# Mutating a nanobody against a Rhodothermus BON domain-containing protein

Target, possibly one domain of the full protein: MTLGHSPSPSHTASDHALALRLARVLEQIPACAIHVYVVEGHVTLCGRVASEDVLTQLLERVRTTPGVRSVKSSVHVLSTTPPISPLGI

Starting nanobody (VHH): QVQLQESGGGLVQAGGSLRLSCAASGTSLSIYTMGWYRQAPGKQREWVAGISGSTIRAYADFVKGRFTISRDNAKNTVFLQMNSLKPEDTAVYYCNRLDEDIDHPDFPWGKGTQVTVSS

Here is the predicted structure of the unmutated complex.
Amino acid sequence: MTLGHSPSPSHTASDHALALRLARVLEQIPACAIHVYVVEGHVTLCGRVASEDVLTQLLERVRTTPGVRSVKSSVHVLSTTPPISPLGI
Amino acid sequence: QVQLQESGGGLVQAGGSLRLSCAASGTSLSIYTMGWYRQAPGKQREWVAGISGSTIRAYADFVKGRFTISRDNAKNTVFLQMNSLKPEDTAVYYCNRLDEDIDHPDFPWGKGTQVTVSS
Repeated sequence: MTLGHSPSPSHTASDHALALRLARVLEQIPACAIHVYVVEGHVTLCGRVASEDVLTQLLERVRTTPGVRSVKSSVHVLSTTPPISPLGI
Repeated sequence: QVQLQESGGGLVQAGGSLRLSCAASGTSLSIYTMGWYRQAPGKQREWVAGISGSTIRAYADFVKGRFTISRDNAKNTVFLQMNSLKPEDTAVYYCNRLDEDIDHPDFPWGKGTQVTVSS
């Protein structure tokens, strides 16, 4: 076999393309740090975003990306208000 | 001409860890979405992980949280941290651009780095 000339990830070709599309979409969303897992259009997200508005935007953009069949999210919002813990409550 | 050099592979027992590196010359990796791929004997190369910008990371499902892609643009290097390794992870690992067409003549594949996971 010729080294390194396989034209596609043969077992994940559609996942590869979806991952690329999602990476490009998510780069447009400021202040996010996201890990994306892809299998046959089923997308799992985890990581952090700056606010609830960013989370809403992120989820909408991911859901509407061509090839996405479902989205599962455990993305956390970074606090934009003083956290309760440092106040001793 | 872009040259990619993968390193960090080796023989490890199941459950073990390895950290792969991909160093580049002839281009700045910071301008690309980069990926890791693997190829087992007799099989086609398959996508493993990708990194876009500094904070967007994507993974094939078989990774299942065991691998982490990262990069250091100052060193022009991409990494793959591999934990909880399984025998089915045995393959030659390669880095390249994550793109719809991964066989560009201006961005040739490196030799790869062998990962062998024994049970």

The site on this BON domain-containing protein consisted of a helix, roughly Thr12 to Glu27, and a neighbouring strand, Cys32 to Val39. In the starting design, binder residues 55 to 61 paired with the strand through backbone hydrogen bonds, while CDR2, CDR3 and framework Trp47 met the helix. Numbering is sequential along each chain and follows no antibody scheme. All structures and binding changes here were computed by a predictive model, and none was measured.

## CDR2 against the helix

The first mutant was p.Ile56Val/p.Ala58Gly, and its predicted affinity fell far below that of the start. Binder Ile56 had rested on target Ala23 and Leu26, while Ala58 grazed target Ala19 and Val36. Both mutations removed nonpolar surface, and glycine may also have loosened the backbone, but no reliable pose emerged to test either idea.

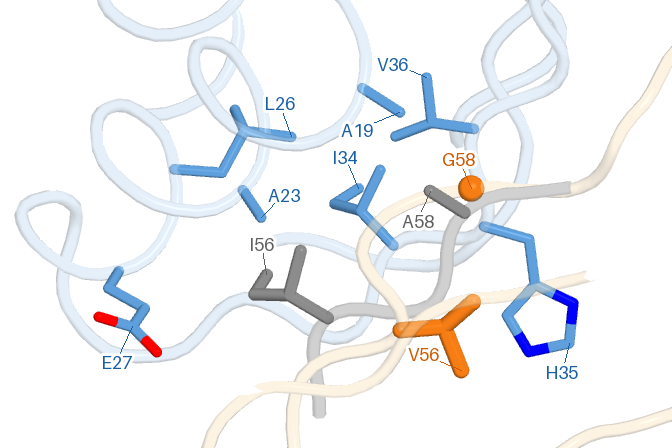
The p.Ile56Val/p.Ala58Gly mutant laid onto the earlier pose, with old side chains gray, new ones orange and target residues, including Ala19, Ala23, Leu26 and Val36, blue. In every panel, a dashed line is a polar contact in that particular model; only those that persist from model to model count as bonds in the text.

The binder was next changed by p.Ser52Phe, and modelled binding was impaired. Ser52 had hydrogen-bonded to target Glu27, which a phenyl ring cannot do. That loss may have mattered, although the mutant could not be placed with confidence.

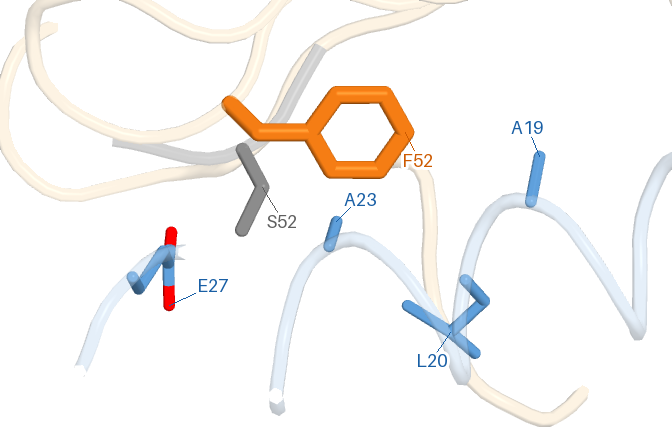
Binder p.Ser52Phe beside target Ala19, Leu20, Ala23 and Glu27.

For p.Ile56Gln/p.Leu98Ile/p.Asp103Asn, the prediction was much weaker binding. Glutamine brought a polar amide to the position facing target Ala23 and Leu26. In CDR3, Leu98 had touched target His16 and Leu20, and Asp103 target His5. With simultaneous mutations and no dependable structure, the cause stayed open.

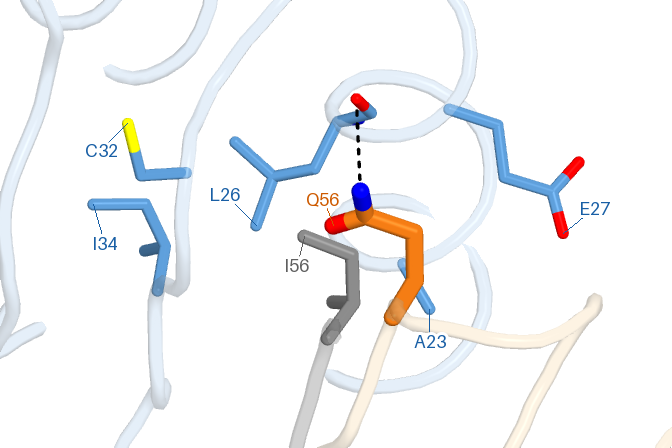
Binder p.Ile56Gln near target Ala23, Leu26 and Glu27.

With p.Met34Ile/p.Ser52Phe/p.Ala58Ile, predicted affinity rose, and this mutant became the incumbent, the design that subsequent mutations were built on. The pose shifted, and binder Ile58 packed against target Ala19, Leu22, Ala23 and Val36, a hydrophobic patch between helix and strand that alanine had hardly reached. Binder Phe52 lay on target Ala23 and Glu27, while Ile34 in CDR1 made no steady contact.

Elsewhere, binder Tyr37, Lys64 and Glu100 picked up target His16, Tyr37 and Leu20, respectively, although binder Ile56 left target Ala23. Since Phe52 alone had hurt, its partners evidently mattered. Better filling at position 58 was a plausible reason, but it was not isolated.

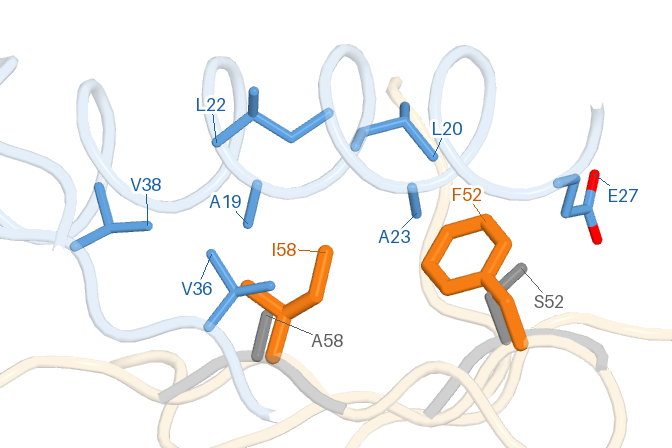
Binder p.Ser52Phe/p.Ala58Ile with target Ala19, Leu22, Ala23, Glu27 and Val36.

## CDR2 along the strand

Introducing p.Tyr59Lys severely impaired modelled binding. Binder Tyr59 had packed against target His35 and Tyr37, hydrogen-bonded to that histidine, and paired its backbone with target Val36 and Val38. A flexible, charged lysine was probably a poor substitute for the flat ring, though its own contacts could not be established.

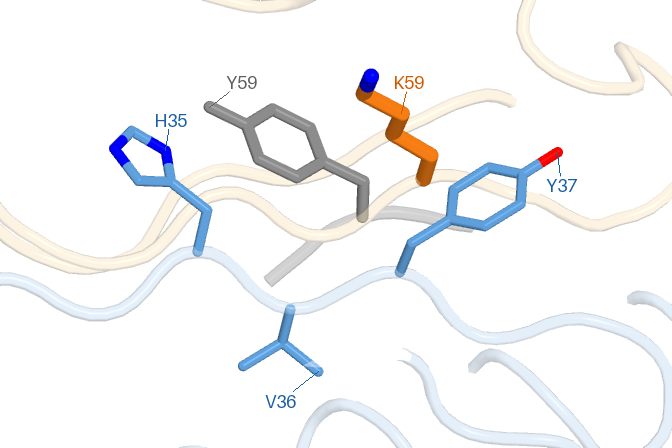
Binder p.Tyr59Lys beside target His35, Val36 and Tyr37.

The predicted call on p.Arg57Gly was reduced binding. Glycine kept the backbone hydrogen bonds to target Ile34 and Val36 but lost arginine's packing on target His35, and binder Tyr37 came away from target His16. Backbone pairing alone seemed to leave something missing, whether side-chain cover or the stiffness that glycine lacks.

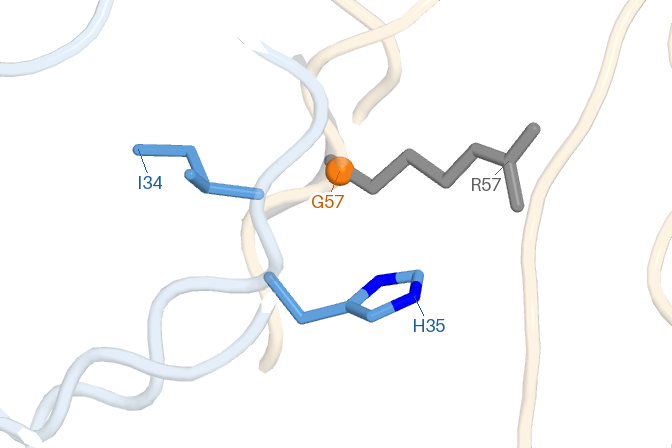
Binder p.Arg57Gly beside target Ile34 and His35.

Relative to the incumbent, p.Tyr59Leu lowered the expected affinity. Leucine preserved the backbone pairing and still touched target Tyr37, but both the packing and the hydrogen bond with target His35 disappeared. Binder Tyr37 again lost target His16. Hydrophobicity apparently could not replace the reach of the ring.

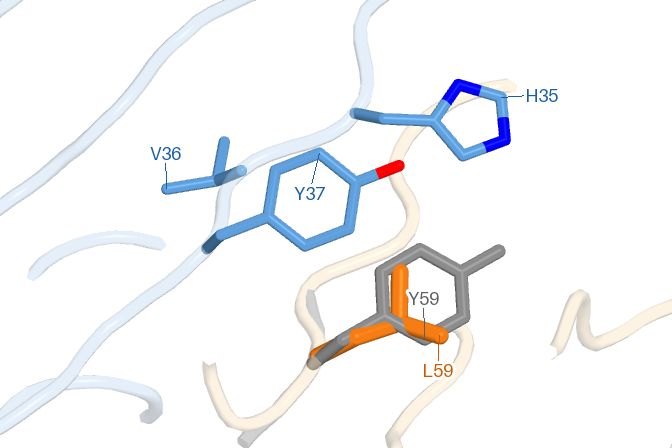
Binder p.Tyr59Leu with target His35, Val36 and Tyr37.

The binder then received p.Phe52Asp/p.Tyr59Trp, and a large computed impairment followed. No trustworthy pose was obtained. Aspartate put a negative charge where Phe52 had met target Ala23 and Glu27, inviting repulsion, and tryptophan may have been too bulky over target His35 and Tyr37. Either could have been responsible.

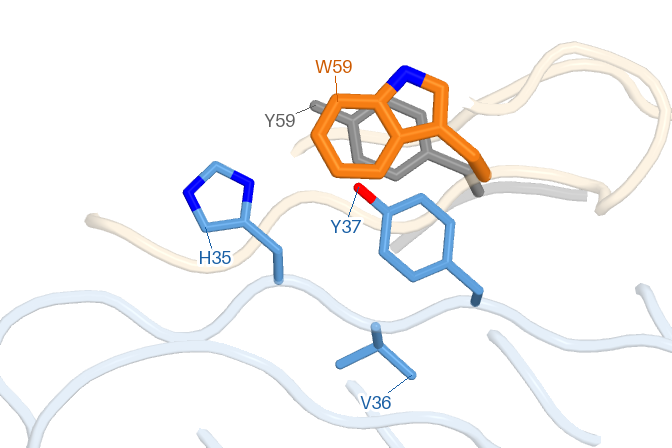
Binder p.Tyr59Trp near target His35, Val36 and Tyr37.

For p.Tyr59Val/p.Glu100Arg, the prediction was sharply reduced binding. Valine removed the ring that covered target His35 and Tyr37, while arginine reversed the charge of a CDR3 residue that had touched target Leu20. The modelled complex was too uncertain to separate their effects.

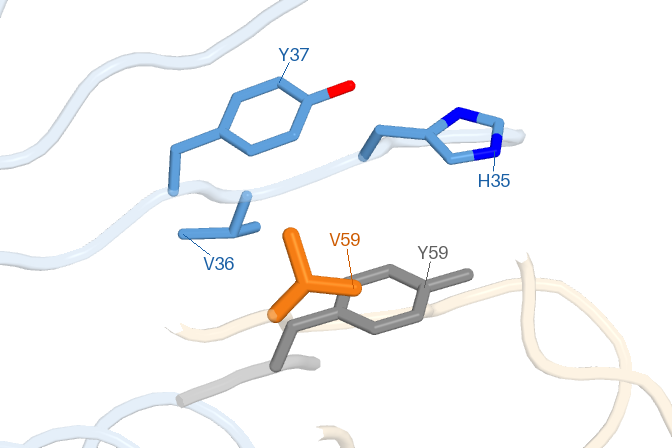
Binder p.Tyr59Val beside target His35, Val36 and Tyr37.

## CDR1 and the CDR2 face

The CDR1 mutation p.Thr33Asn raised predicted affinity and was carried forward. Neither residue held a steady contact with the target. Binder Ile56 gained packing on target Glu27 and binder Tyr37 lost target His16, but these changes did not clearly explain the gain.

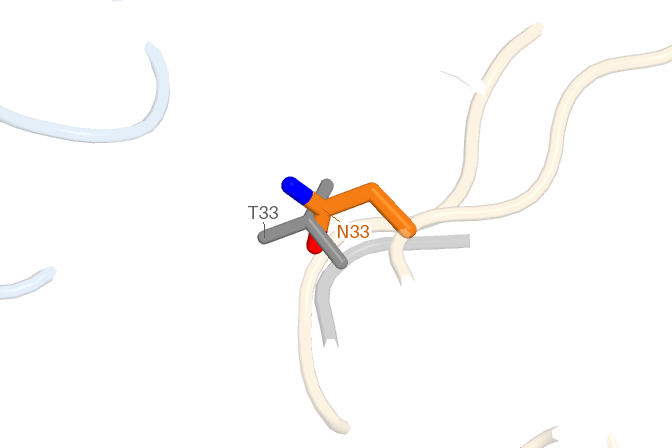
Binder p.Thr33Asn, with no target residue close enough to draw.

Changing the new incumbent by p.Phe52Tyr/p.Ile58Tyr/p.Asp99Ser greatly impaired modelled binding. In a shifted pose, binder Tyr58 kept target Ala19, Ala23 and Val36 but missed Leu22. Binder Tyr52 retained target Leu20 and Ala23 and added Glu27, which binder Ile56 released. Binder Ser99, like the aspartate, only brushed target His16 and Leu20. An oversized ring at 58 was one possible cause.

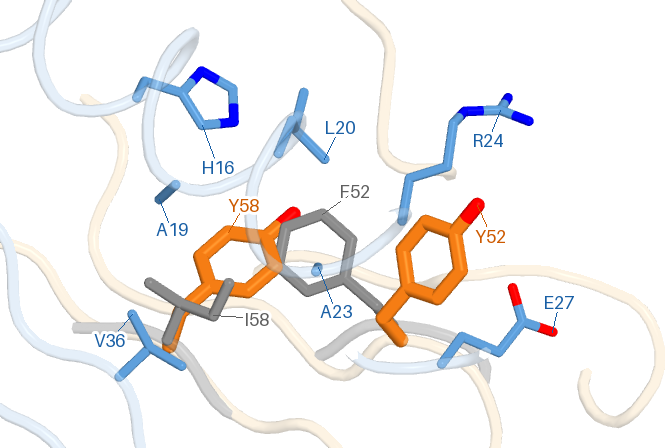
Binder p.Phe52Tyr/p.Ile58Tyr with target Ala19, Leu20, Ala23, Glu27 and Val36.

The call on p.Ile58Gln was a steep predicted loss of binding. The mutant had no convincing pose, but isoleucine had sat among target Ala19, Leu22, Ala23 and Val36. None of those side chains can hydrogen-bond to an amide, so burying glutamine there was probably costly.

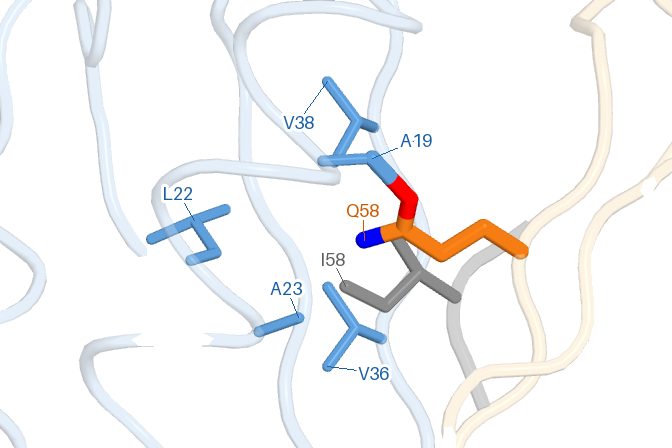
Binder p.Ile58Gln among target Ala19, Leu22, Ala23 and Val36.

With p.Thr55Tyr, expected affinity stayed about level, and the incumbent stood. Both side chains only skimmed target Cys32, Ala33 and Ile34, suggesting that this edge of the site had room for a ring but little to offer it.

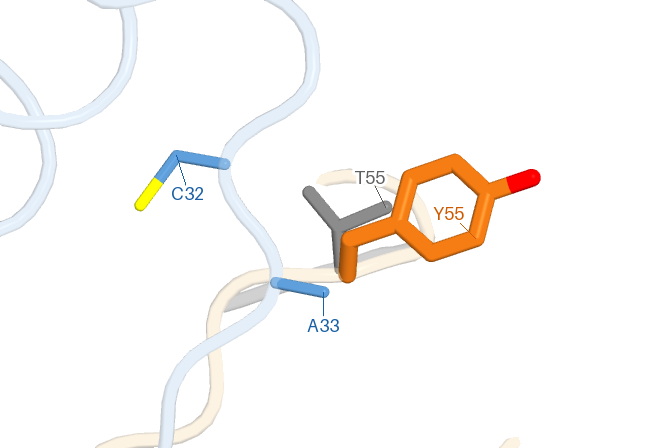
Binder p.Thr55Tyr near target Cys32 and Ala33.

Applied alone, p.Tyr59Val impaired computed binding. Valine kept the backbone bond to target Val36 and packing on target Tyr37, but lost target His35. The pose moved, binder residues 59 and 61 both lost their backbone bonds to target Val38, and binder Ile58 traded target Leu22 for Leu20. As with leucine, a smaller side chain seemed unable to span the strand's two rings.

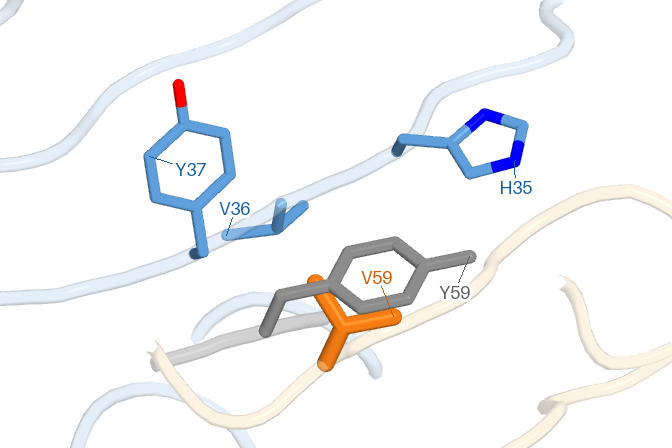
Binder p.Tyr59Val with target His35, Val36 and Tyr37.

For p.Phe52Ser/p.Ser54Gly/p.Ile58Leu, the prediction was weaker binding. Binder Ser52 barely reached target Ala23, whereas phenylalanine had covered both it and Leu20. Binder Leu58 touched the same residues as isoleucine, and position 54 had no steady contact either way. The pose shifted, with binder Ile56, Lys64 and Leu98 each losing a contact. Removal of the ring was the likeliest explanation, though not a proven one.

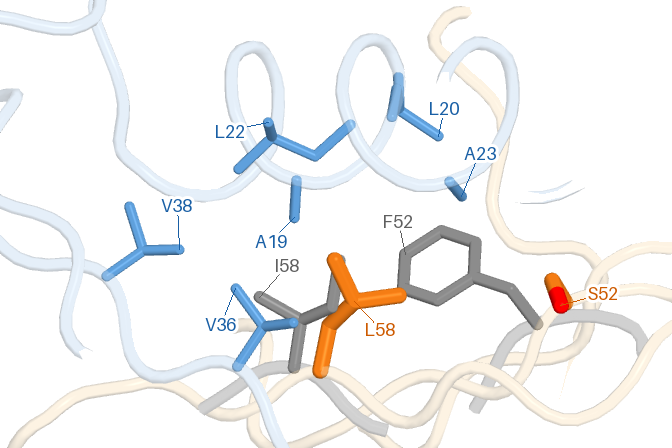
Binder p.Phe52Ser/p.Ile58Leu near target Ala19, Leu20, Leu22, Ala23 and Val36.

## CDR3 and the helix face

The CDR3 mutation p.Phe107Tyr raised predicted affinity and gave a new incumbent. Neither ring steadily touched the target. Binder Tyr37 took over from Leu98 in packing on target His16, but the contacts offered no clear reason why the added hydroxyl helped.

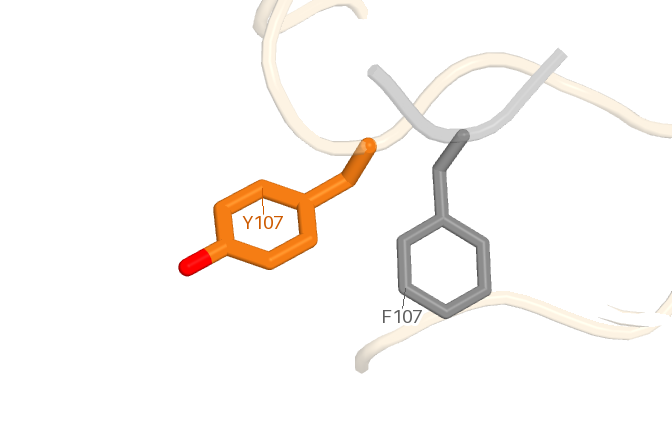
Binder p.Phe107Tyr, with no target residue near enough to show.

Adding p.Asp99Ser had essentially no net effect on modelled binding, so aspartate stayed. Both residues only grazed target His16 and Leu20. Binder Thr55 and Ile56 gained packing on target Cys32 and Ala23, while binder Trp47 and Ile58 lost target Asp15 and Leu22, changes that may have offset each other.

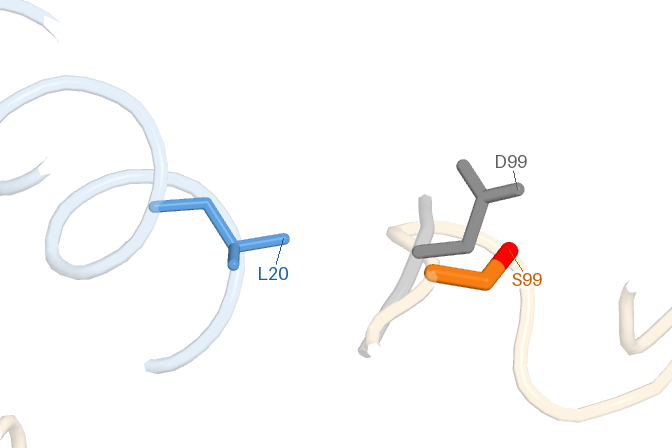
Binder p.Asp99Ser beside target Leu20.

The predicted call on p.Ile58Leu/p.Tyr107Phe was enhanced binding, and both mutations were kept. Binder Leu58 packed on target Ala19, Ala23 and Val36, giving up Leu22. Binder Phe52 gained target Arg24 and Glu27, binder Ile56 regained target Ala23, and binder Tyr59 lost its hydrogen bond to target His35. Because position 107 had reverted, this mutant differed from the earlier p.Thr33Asn incumbent only by Leu58, which therefore accounted for the gain over that design. Its different branching may have let its neighbours settle onto the helix.

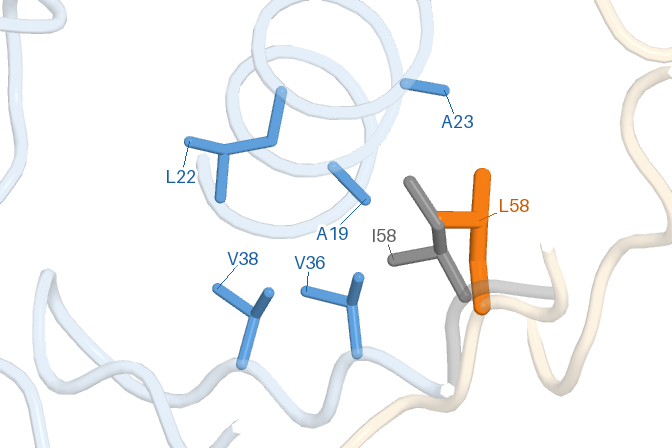
Binder p.Ile58Leu among target Ala19, Leu22, Ala23 and Val36.

## The whole interface

That mutant was the best design overall. It carried p.Thr33Asn/p.Met34Ile/p.Ser52Phe/p.Ala58Leu relative to the start, had a confidently modelled interface and was predicted to bind far better.

Final nanobody: QVQLQESGGGLVQAGGSLRLSCAASGTSLSIYNIGWYRQAPGKQREWVAGIFGSTIRLYADFVKGRFTISRDNAKNTVFLQMNSLKPEDTAVYYCNRLDEDIDHPDFPWGKGTQVTVSS

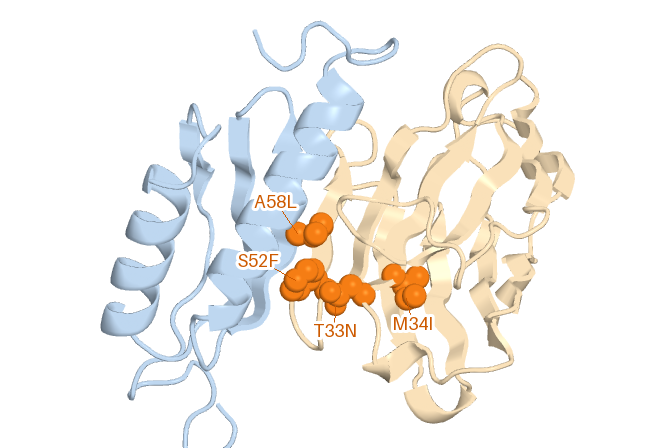
The final complex, with the target pale blue, the binder pale orange and side chains that differ from the start as orange spheres.

The predictions favored a binder that paired its backbone with target Ile34, Val36 and Val38 and covered that strand with long or flat side chains: Arg57 over target His35, and Tyr59 across target His35 and Tyr37. Between strand and helix they favored a medium aliphatic residue at binder position 58, preferably leucine, accompanied by Phe52 and Ile56. Around this core, framework Tyr37 and Trp47 met target His16, and CDR3 covered target Leu20 while its Asp99 and Glu100 formed salt bridges with target Arg24. Binder Asn33 was favored for reasons the contacts left unclear, and positions 55 and 99 each tolerated the substitution tried.

The changes to avoid, by these predictions, were a polar residue at 58, glycine at 57, and lysine or an aliphatic residue at 59. Shrinking Ile56 or making it polar, placing an acid at 52 and placing a ring at 58 were also suspect, though each was tested only alongside other mutations.